Our target is the DUF2642 domain-containing protein from an unclassified Geomicrobium, shown here as one chain: MTINVNNINSTSLYQLLASLINENVQITTQFGIVIGAVLEVNSDYVVIQETDGALAFVRFTKIEVITDVIE
The binder is a nanobody, numbered straight along its chain, and it starts as: QVQLVESGGGLVQAGGSLRLSCAASGFTDLILAMGWYRQAPGKEREFVAAIKWFSGRTYYADSVKGRFTISRDNAKNTVYLQMNSLKPEDTAVYYCAVSTGPGVLSESDYDYWGQGTQVTVSS

Here is the predicted structure of the unmutated complex.
């Protein structure tokens, strides 16, 4: 399932990401794609744990698309 | 305005099947989970099944696991409950519920409720 972040408000984005804690997502930004598990959701950024264990800190304002990753 | 329209209830003999539907409309927030609860006369309302809307992850009460299947149609904002191998103890009013927050397992996580549809299983 795919959500275009431009079509939702910041409260809905927070609630969506909070509902996905410990689930894998693909986050598309203008600078690339981040794939991993949602580890932590803060007021204006999300922490994604990538498969190699690295942490990606992604500001809500940089997120364009969120896609569910089913393996 | 928010609407939850339930359908598919009715009378069925034990061992039979029914498919419940619940169409959601009028939501301004994202639907994050949909679920089914049921209440038999004289009993407390109990959890039956739920689905996280984005991921599709499903949850079932032990009493229905293997017999009931929850599914979704994202394009129609509709959740389904396929009920197979029905037993007289499945007789209840079945309620559709929607969460717009992150929780899925607690009755209090659900902010919107349908009017209910009667399911009656005769022996």
């Amino acid at each position: 399932m795919t959500i275009n972040v431009n079509n939702i408000n910041s409260t809905s984005l927070y609630q969506l990401l909070a509902s996905l804690i410990n689930e894998n997502v693909q986050i598309t930004t203008q600078f690339g794609i981040v794939i991993g598990a949602v580890l932590e959701v803060n007021s204006d950024y999300v922490v994604i744990q990538e498969t190699d264990g690295a942490l990606a800190f992604v500001r809500f304002t940089k997120i364009e698309v969120i896609t569910d990753v089913i393996e | 305005q928010v609407q939850l329209v339930e359908s598919g209830g009715g009378l069925v003999q034990a061992g039979g099947s029914l498919r419940l539907s619940c169409a959601a409309s009028g939501f301004t927030d994202l639907i994050l989970a949909m679920g089914w609860y049921r209440q038999a006369p004289g009993k407390e309302r109990e959890f039956v099944a739920a689905i996280k809307w984005f991921s599709g992850r499903t949850y079932y009460a032990d009493s229905v696991k293997g017999r009931f299947t929850i599914s979704r149609d994202n394009a129609k904002n509709t959740v389904y409950l396929q009920m197979n191998s029905l037993k007289p103890e499945d007789t209840a009013v079945y309620y559709c519920a929607v969460s717009t927050g992150p929780g899925v397992l607690s009755e209090s996580d659900y902010d919107y409720w349908g009017q209910g549809t009667q399911v009656t299983v005769s022996s």
Every structure and every binding outcome that follows is computed by a model, and none of it has been measured in a laboratory.

### Step 1: F54I and P102L

We begin with two swaps together, F54I in CDR2 and P102L in CDR3. The modelled interface deteriorates badly, so the starting design remains the best design so far. In that design, the binder's Phe54 lies against a broad patch of the target: Met1, Thr2, Ile3, Leu16, Leu20, Ile66, Thr67 and Asp68. Its Pro102 rests on the target's Ala18 and Ser19. With both swaps in, the model finds no placement it trusts, so there are no new contacts to read. Ile is smaller than Phe and has no ring, which may leave that patch poorly covered, but the two swaps can't be separated.

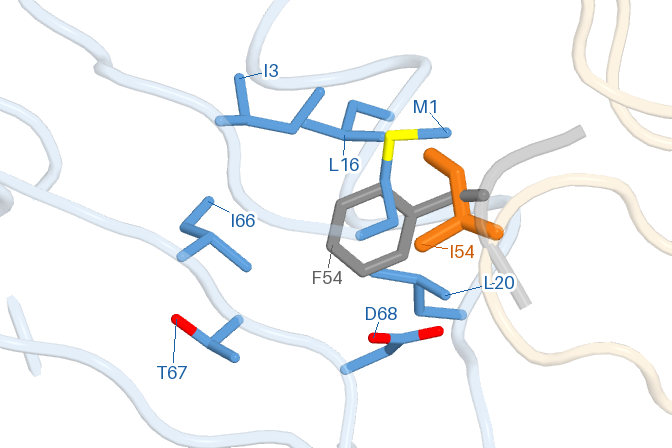
F54I, with the old side chain in gray, the new one in orange and the target's residues, including Met1, Leu16, Leu20 and Ile66, in blue. Dashes in these pictures mark polar contacts in a single prediction; the text counts only contacts that most of the models share.

### Step 2: F54V and P102K

The same two positions change again, now as F54V and P102K. This pair ranks worse than the best design so far, and we don't keep it. The contacts at stake are the ones we have just met: Phe54 on its wide, mostly apolar patch, Pro102 on the target's Ala18 and Ser19. Again the variant gets no dependable pose. Val is smaller still than Ile, so lost apolar surface is a likely factor, though Lys102 also brings a charge and may share the blame.

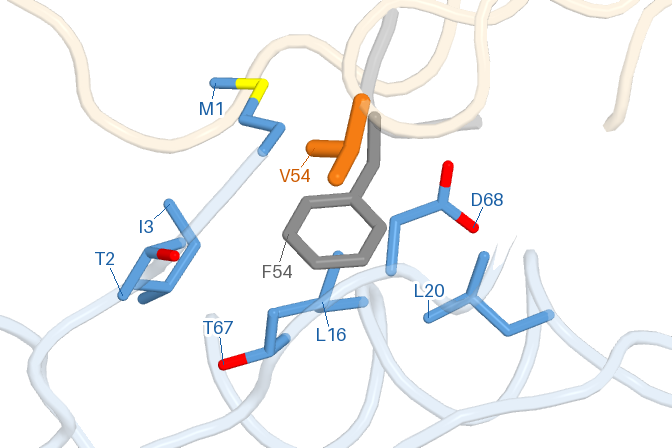
F54V, laid onto the earlier design's pose, near the target's Met1, Ile3, Leu16 and Leu20.

### Step 3: K52N and R57N

Now two basic residues of CDR2 become Asn: K52N and R57N. The pair scores about level with the best design so far, so it is predicted to be tolerated, but it isn't carried forward. Before the swaps, the binder's Lys52 hydrogen-bonds to the backbone of the target's Ser19 and forms a salt bridge with the target's Glu23, while Arg57 only brushes Glu23. Afterward, Asn52 keeps the bond to Ser19's backbone but loses the salt bridge, and Asn57 picks up a hydrogen bond to Glu23. One polar contact with Glu23 probably makes up for the other.

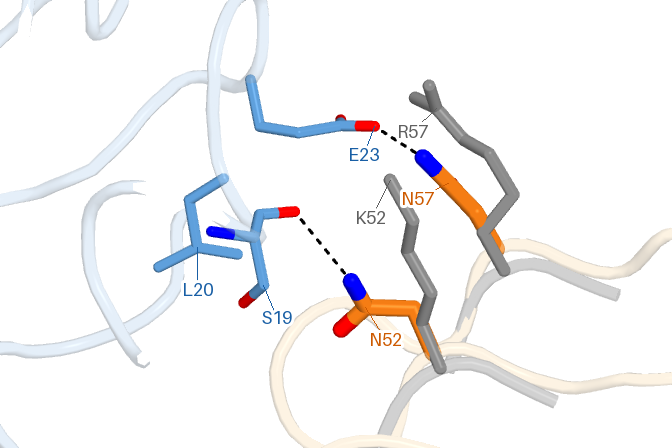
K52N and R57N, near the target's Ser19, Leu20 and Glu23.

### Step 4: L30I and R57K

This step pairs L30I in CDR1 with R57K in CDR2. It is expected to reduce affinity, and the best design so far stands. The binder's Leu30 sits against the target's Ile8 and Ser12, and Arg57 lies loosely near Glu23. Both swaps look mild: Ile is as greasy as Leu but branched differently, and Lys keeps Arg's positive charge. Yet the model can't place the variant with confidence, and the contacts don't tell us why.

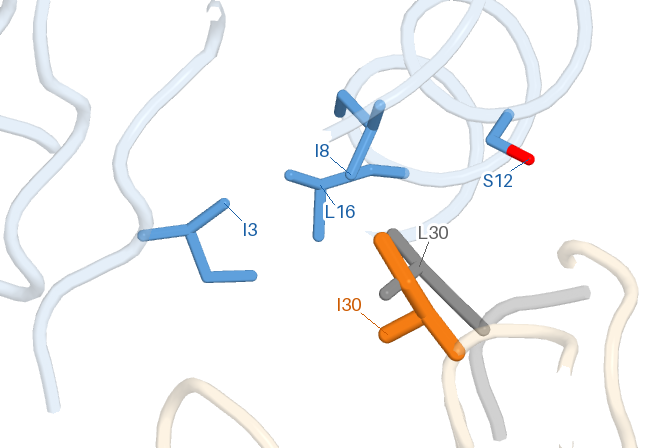
L30I, near the target's Ile3, Ile8, Ser12 and Leu16.

### Step 5: F54W and T100D

Here Phe54 gets a larger aromatic, F54W, alongside T100D in CDR3. The prediction is strongly damaging, and neither swap is kept. Phe54 still has its broad patch in the best design so far, and Thr100 makes only passing contact with the target's Gln15. No reliable pose comes back for the variant. Trp keeps the aromatic character but is bulkier, so it may not fit where Phe does. Asp100 adds a negative charge at the same time, and this pair can't say which swap matters more.

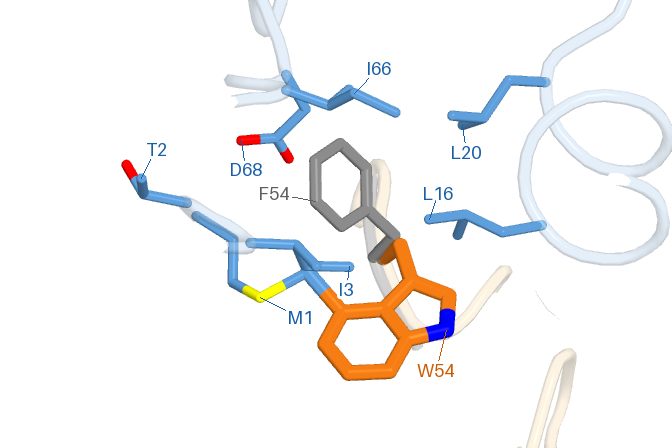
F54W, near the target's Met1, Leu16, Leu20 and Ile66.

### Step 6: F54W and R57K

F54W returns with a different partner, R57K. The design ranks worse than the best so far and is set aside. As before, Phe54 gives up its wide contact and Arg57 its light touch on the target's Glu23, and the model offers no firm placement in return. Trp54 has now done poorly beside two different partners, which fits the idea that its extra bulk is unwelcome, but we haven't seen it alone.

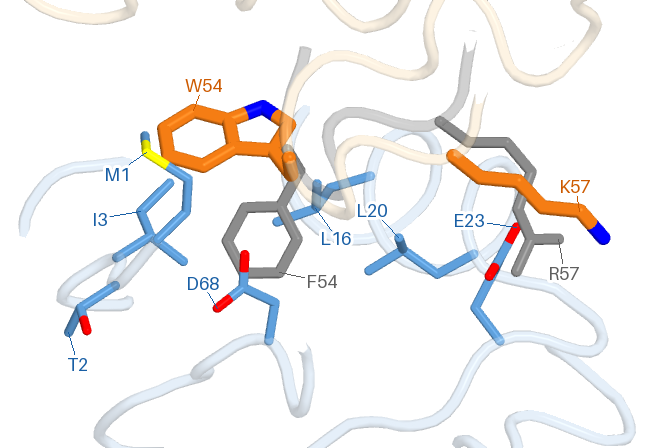
F54W and R57K, near the target's Leu16, Leu20, Glu23 and Asp68.

### Step 7: L30I and K52R

L30I also comes back, this time with K52R. The modelled interface deteriorates, and the best design so far is unchanged. Leu30 had been resting on the target's Ile8 and Ser12, and Lys52 had been holding Ser19's backbone and Glu23. None of this can be traced in the variant, which has no trustworthy pose. Arg keeps the positive charge, so a loss of charge at position 52 can't be the explanation.

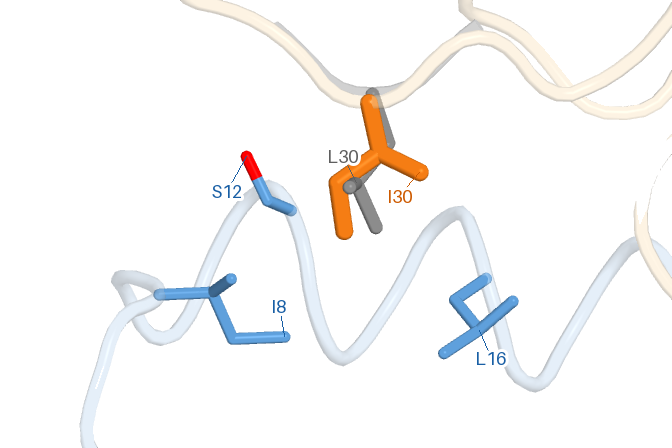
L30I, near the target's Ile8, Ser12 and Leu16.

### Step 8: S55Q

A single swap now, S55Q in CDR2. It is predicted to be advantageous, and it becomes the best design so far. The contacts make this a puzzle. Ser55 had a hydrogen bond to the target's Glu23, while Gln55 only skims Ser19, Leu20, Glu23 and Asp68. Lys52 loses its salt bridge with Glu23 as well. Over in CDR1, though, Asp29 gains a hydrogen bond to the target's Asn9, and Leu30 trades Ile8 for Ile3 while its backbone bonds to Ser12. The gain may come from that shift in CDR1 more than from Gln55 itself.

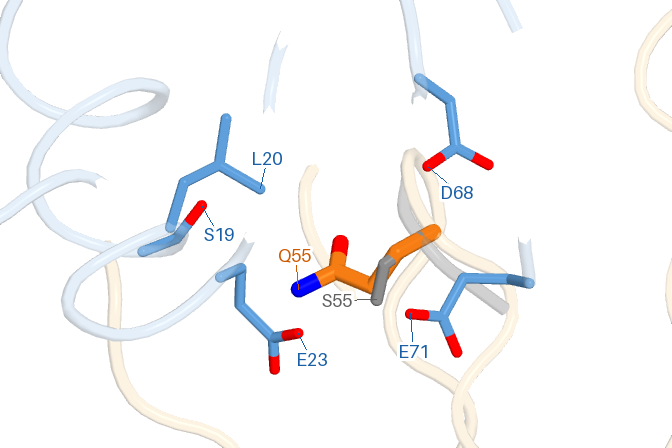
S55Q, near the target's Ser19, Leu20, Glu23 and Asp68.

### Step 9: D29N and Q55K

Two swaps build on that design: D29N in CDR1 and Q55K in CDR2. Together they are expected to enhance affinity, and both are carried forward. Asn29 keeps the hydrogen bond to the target's Asn9. Position 55 changes much more: where Gln55 made only glancing contact, Lys55 lies against Leu20 and Asp68, hydrogen-bonds to the backbone of Asn24 and forms a salt bridge with Asp68. A positive side chain beside an acidic residue is a sensible match, although this step alone doesn't prove that Lys55 earns the gain.

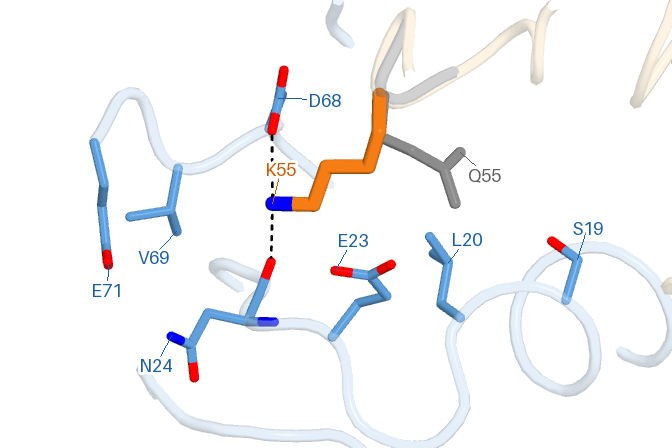
Q55K, near the target's Leu20, Asn24, Asp68 and Val69.

### Step 10: L32F and P102Y

L32F in CDR1 goes in with P102Y in CDR3. The pair scores far below the best design so far and is dropped. Leu32 rests on the target's Gln15 and Leu16, and Pro102 on Ala18 and Ser19, all on helices. Both replacements are larger and aromatic, and the model can't settle on a pose. Crowding is a fair guess, with no way to tell which ring would cause it.

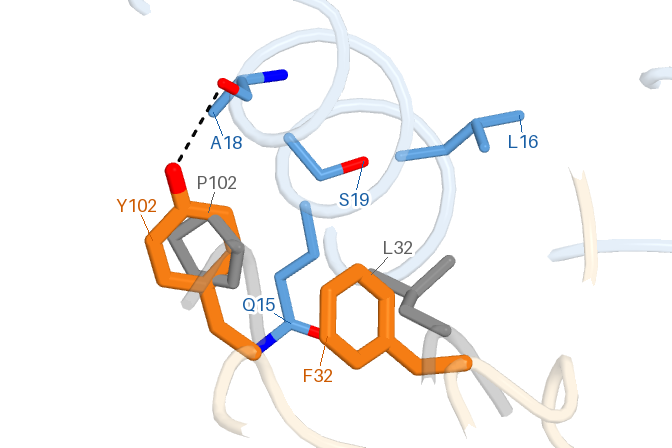
L32F and P102Y, near the target's Gln15, Leu16, Ala18 and Ser19.

### Step 11: K52Y and F54Y

Two Tyr residues enter CDR2: K52Y and F54Y. The predicted effect is severely damaging, and the best design so far holds. Lys52 was bonding to the backbone of the target's Ser19, and Phe54 was covering Met1, Ile3, Leu16, Leu20, Ile66, Thr67 and Asp68. The variant has no pose we can rely on. Tyr54 keeps a ring but adds a polar hydroxyl, which may sit badly against so much apolar surface, and losing Lys52 could hurt too.

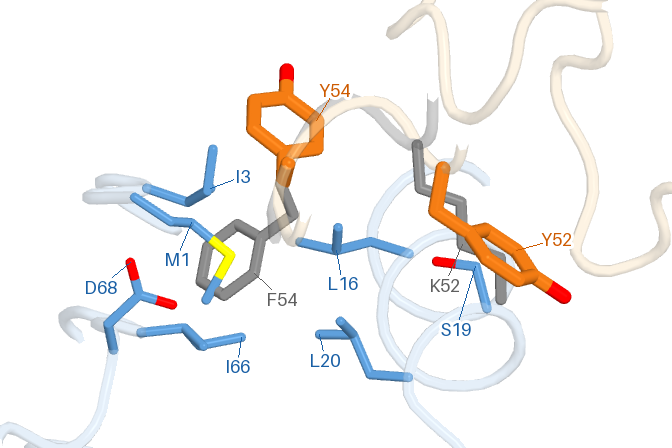
K52Y and F54Y, near the target's Met1, Leu16, Ser19 and Leu20.

### Step 12: A33S and W53V

Next come A33S in CDR1 and W53V in CDR2. The modelled interface improves, and both swaps join the best design so far. The contacts hardly move: residue 33 has no steady contact with the target before or after, and Val53 rests on the target's Met1 just as Trp53 did. So the contacts don't explain the gain, and we can't assign it to either swap. What we can say is that a much smaller apolar side chain still reaches Met1.

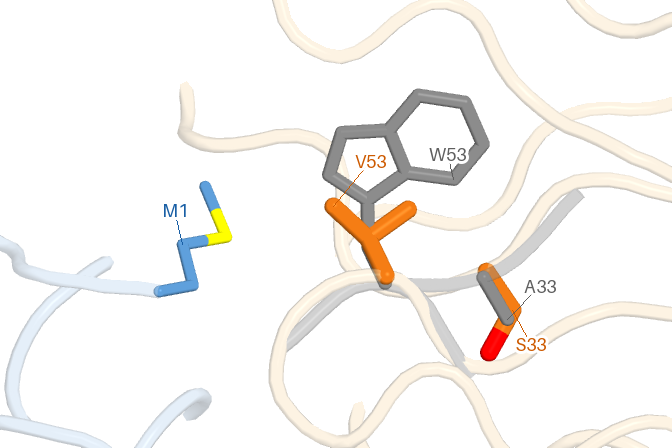
A33S and W53V, near the target's Met1.

### Step 13: F54Q

Phe54 is now changed by itself, F54Q. The design ranks far worse, and Phe54 stays. With no second swap to share the blame, this result belongs to position 54. Phe54's whole patch, from Met1 and Ile3 through Leu16, Leu20 and Ile66 to Thr67 and Asp68, is given up for a side chain the model can't place confidently. Gln is polar and has no ring, a poor substitute on a mostly apolar surface.

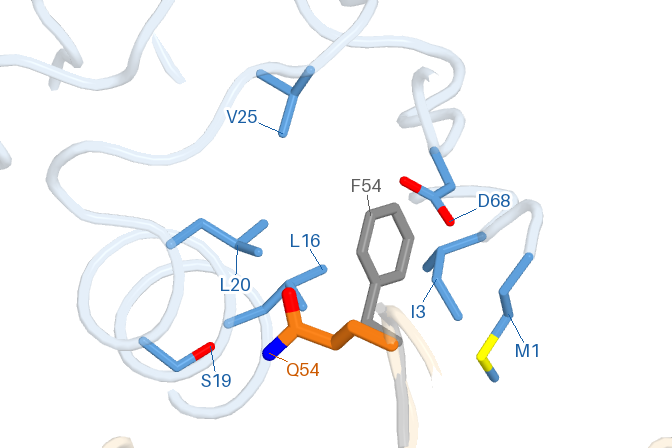
F54Q, laid onto the earlier design's pose, near the target's Met1, Leu16, Leu20 and Asp68.

### Step 14: L30F and G101Y

Two larger aromatics arrive, L30F in CDR1 and G101Y in CDR3. They are predicted to be strongly damaging, and we leave them out. This time there is a pose, and it looks richer. Phe30 keeps Leu30's contacts with the target's Ile3 and Leu16 and the backbone hydrogen bond to Ser12, and adds Met1. Tyr101 and Pro102 both come to rest on Gln15. More contacts, yet a much poorer ranking: the contact list doesn't explain it, and it is a warning against simply counting them.

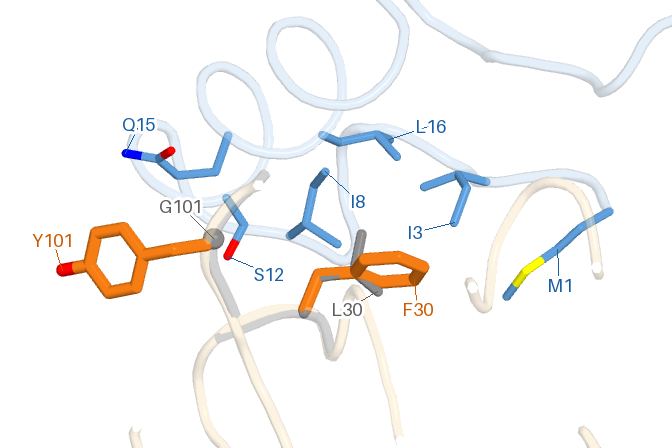
L30F and G101Y, near the target's Met1, Ile3, Gln15 and Leu16.

### Step 15: K55S

One swap, K55S, puts the original Ser back at position 55. The modelled interface deteriorates sharply, so Lys55 remains in the best design so far. Lys55 was lying on the target's Leu20 and Asp68, bonding to the backbones of Asn24 and Val69, and pairing with Asp68's charge. Ser55 barely reaches Glu23 and Asp68. Lys52 recovers a salt bridge with Glu23, but that isn't enough. Ser is short and uncharged, so it can't replace what Lys55 does, and here Lys55's value shows on its own.

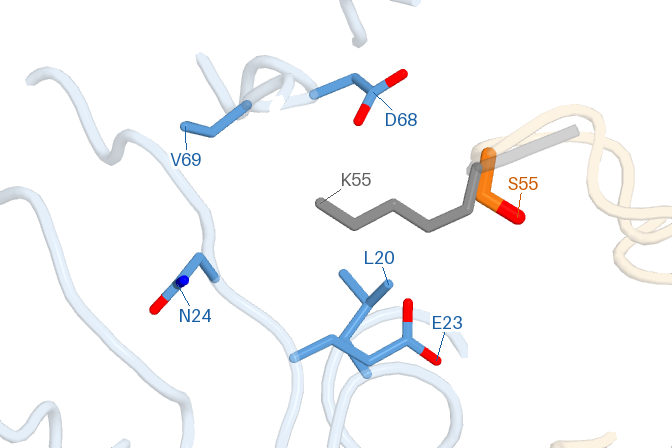
K55S, near the target's Leu20, Asn24, Asp68 and Val69.

### Step 16: F54L and R57K

F54L is tried along with R57K. The result scores far below the best design so far, and neither swap is kept. Leu54 still touches the target's Met1, Leu20 and Asp68 but loses Ile3, Leu16, Ile66 and Thr67. Arg57, which now forms a salt bridge with Glu23, gives way to a Lys with no steady contact. The smaller Leu probably covers too little, and the lost salt bridge may add to the damage.

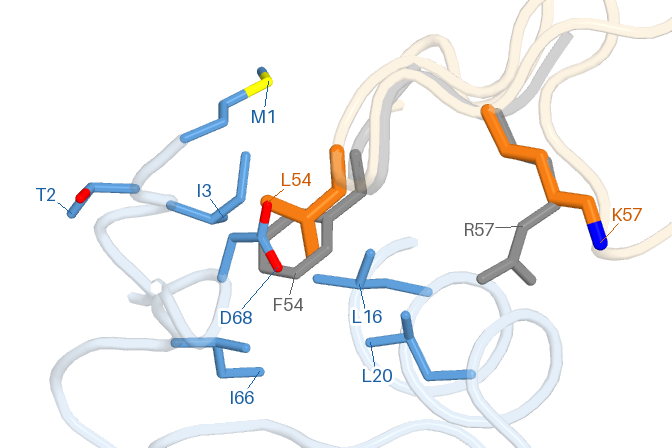
F54L and R57K, near the target's Met1, Leu16, Leu20 and Ile66.

### Step 17: T28G and N29S

The last pair is in CDR1, T28G and N29S. It ranks worse, and the best design so far is kept. Gly28 brushes the target's Asn9 much as Thr28 did. Asn29, however, gives up its hydrogen bond to Asn9, and Ser29 only grazes Ser12. Lys55 gains contact with Glu23, without rescuing the prediction. The shorter Ser may simply not reach Asn9, though the Gly could matter too.

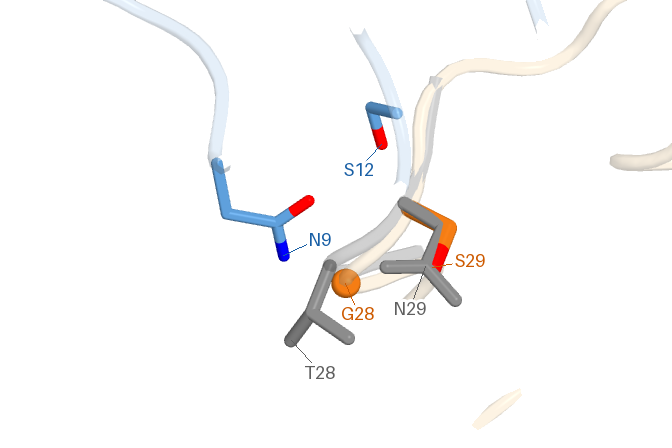
T28G and N29S, near the target's Asn9 and Ser12.

### Where we end up

The best design overall is the one from step 12. It carries D29N, A33S, W53V and S55K relative to the start, and it is predicted to bind far better: QVQLVESGGGLVQAGGSLRLSCAASGFTNLILSMGWYRQAPGKEREFVAAIKVFKGRTYYADSVKGRFTISRDNAKNTVYLQMNSLKPEDTAVYYCAVSTGPGVLSESDYDYWGQGTQVTVSS

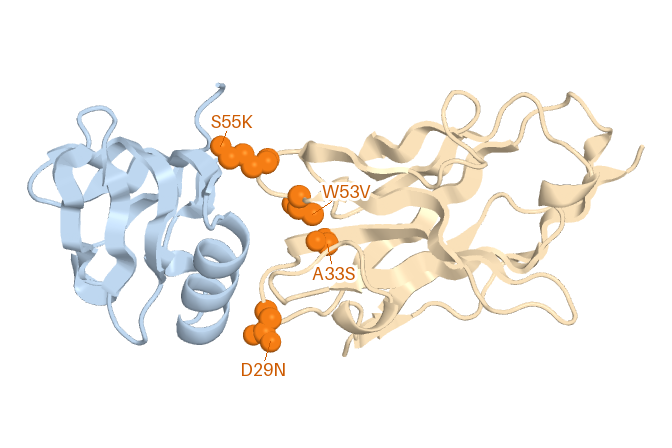
The whole final complex, with the target in pale blue, the binder in pale orange and the side chains that differ from the start as orange spheres.

### What this target wants from a binder

The predictions favor Phe at position 54, over the mostly apolar patch around the target's Met1, Ile3, Leu16, Leu20 and Ile66. Ile, Val, Leu, Trp, Tyr and Gln all rank worse there, though only Gln was tested alone.

They also favor a long, positive side chain at 55, near the target's Asp68. Lys does well, and going back to Ser is costly. At 29, Asn suits the target's Asn9, with Ser less promising.

At 30, 32 and 102, the predictions favor keeping Leu, Leu and Pro. Every replacement ranked worse, but always in company, so these lessons are softer. At 52, a side chain that bonds to Ser19's backbone looks useful, and Asn may serve as well as Lys. Arg57 can pair with Glu23, and Lys in its place never helped, though it too was never tried alone.

What to avoid, on these predictions, is trimming or making polar the side chain at 54, and adding aromatic bulk in the hope that more contact means better binding.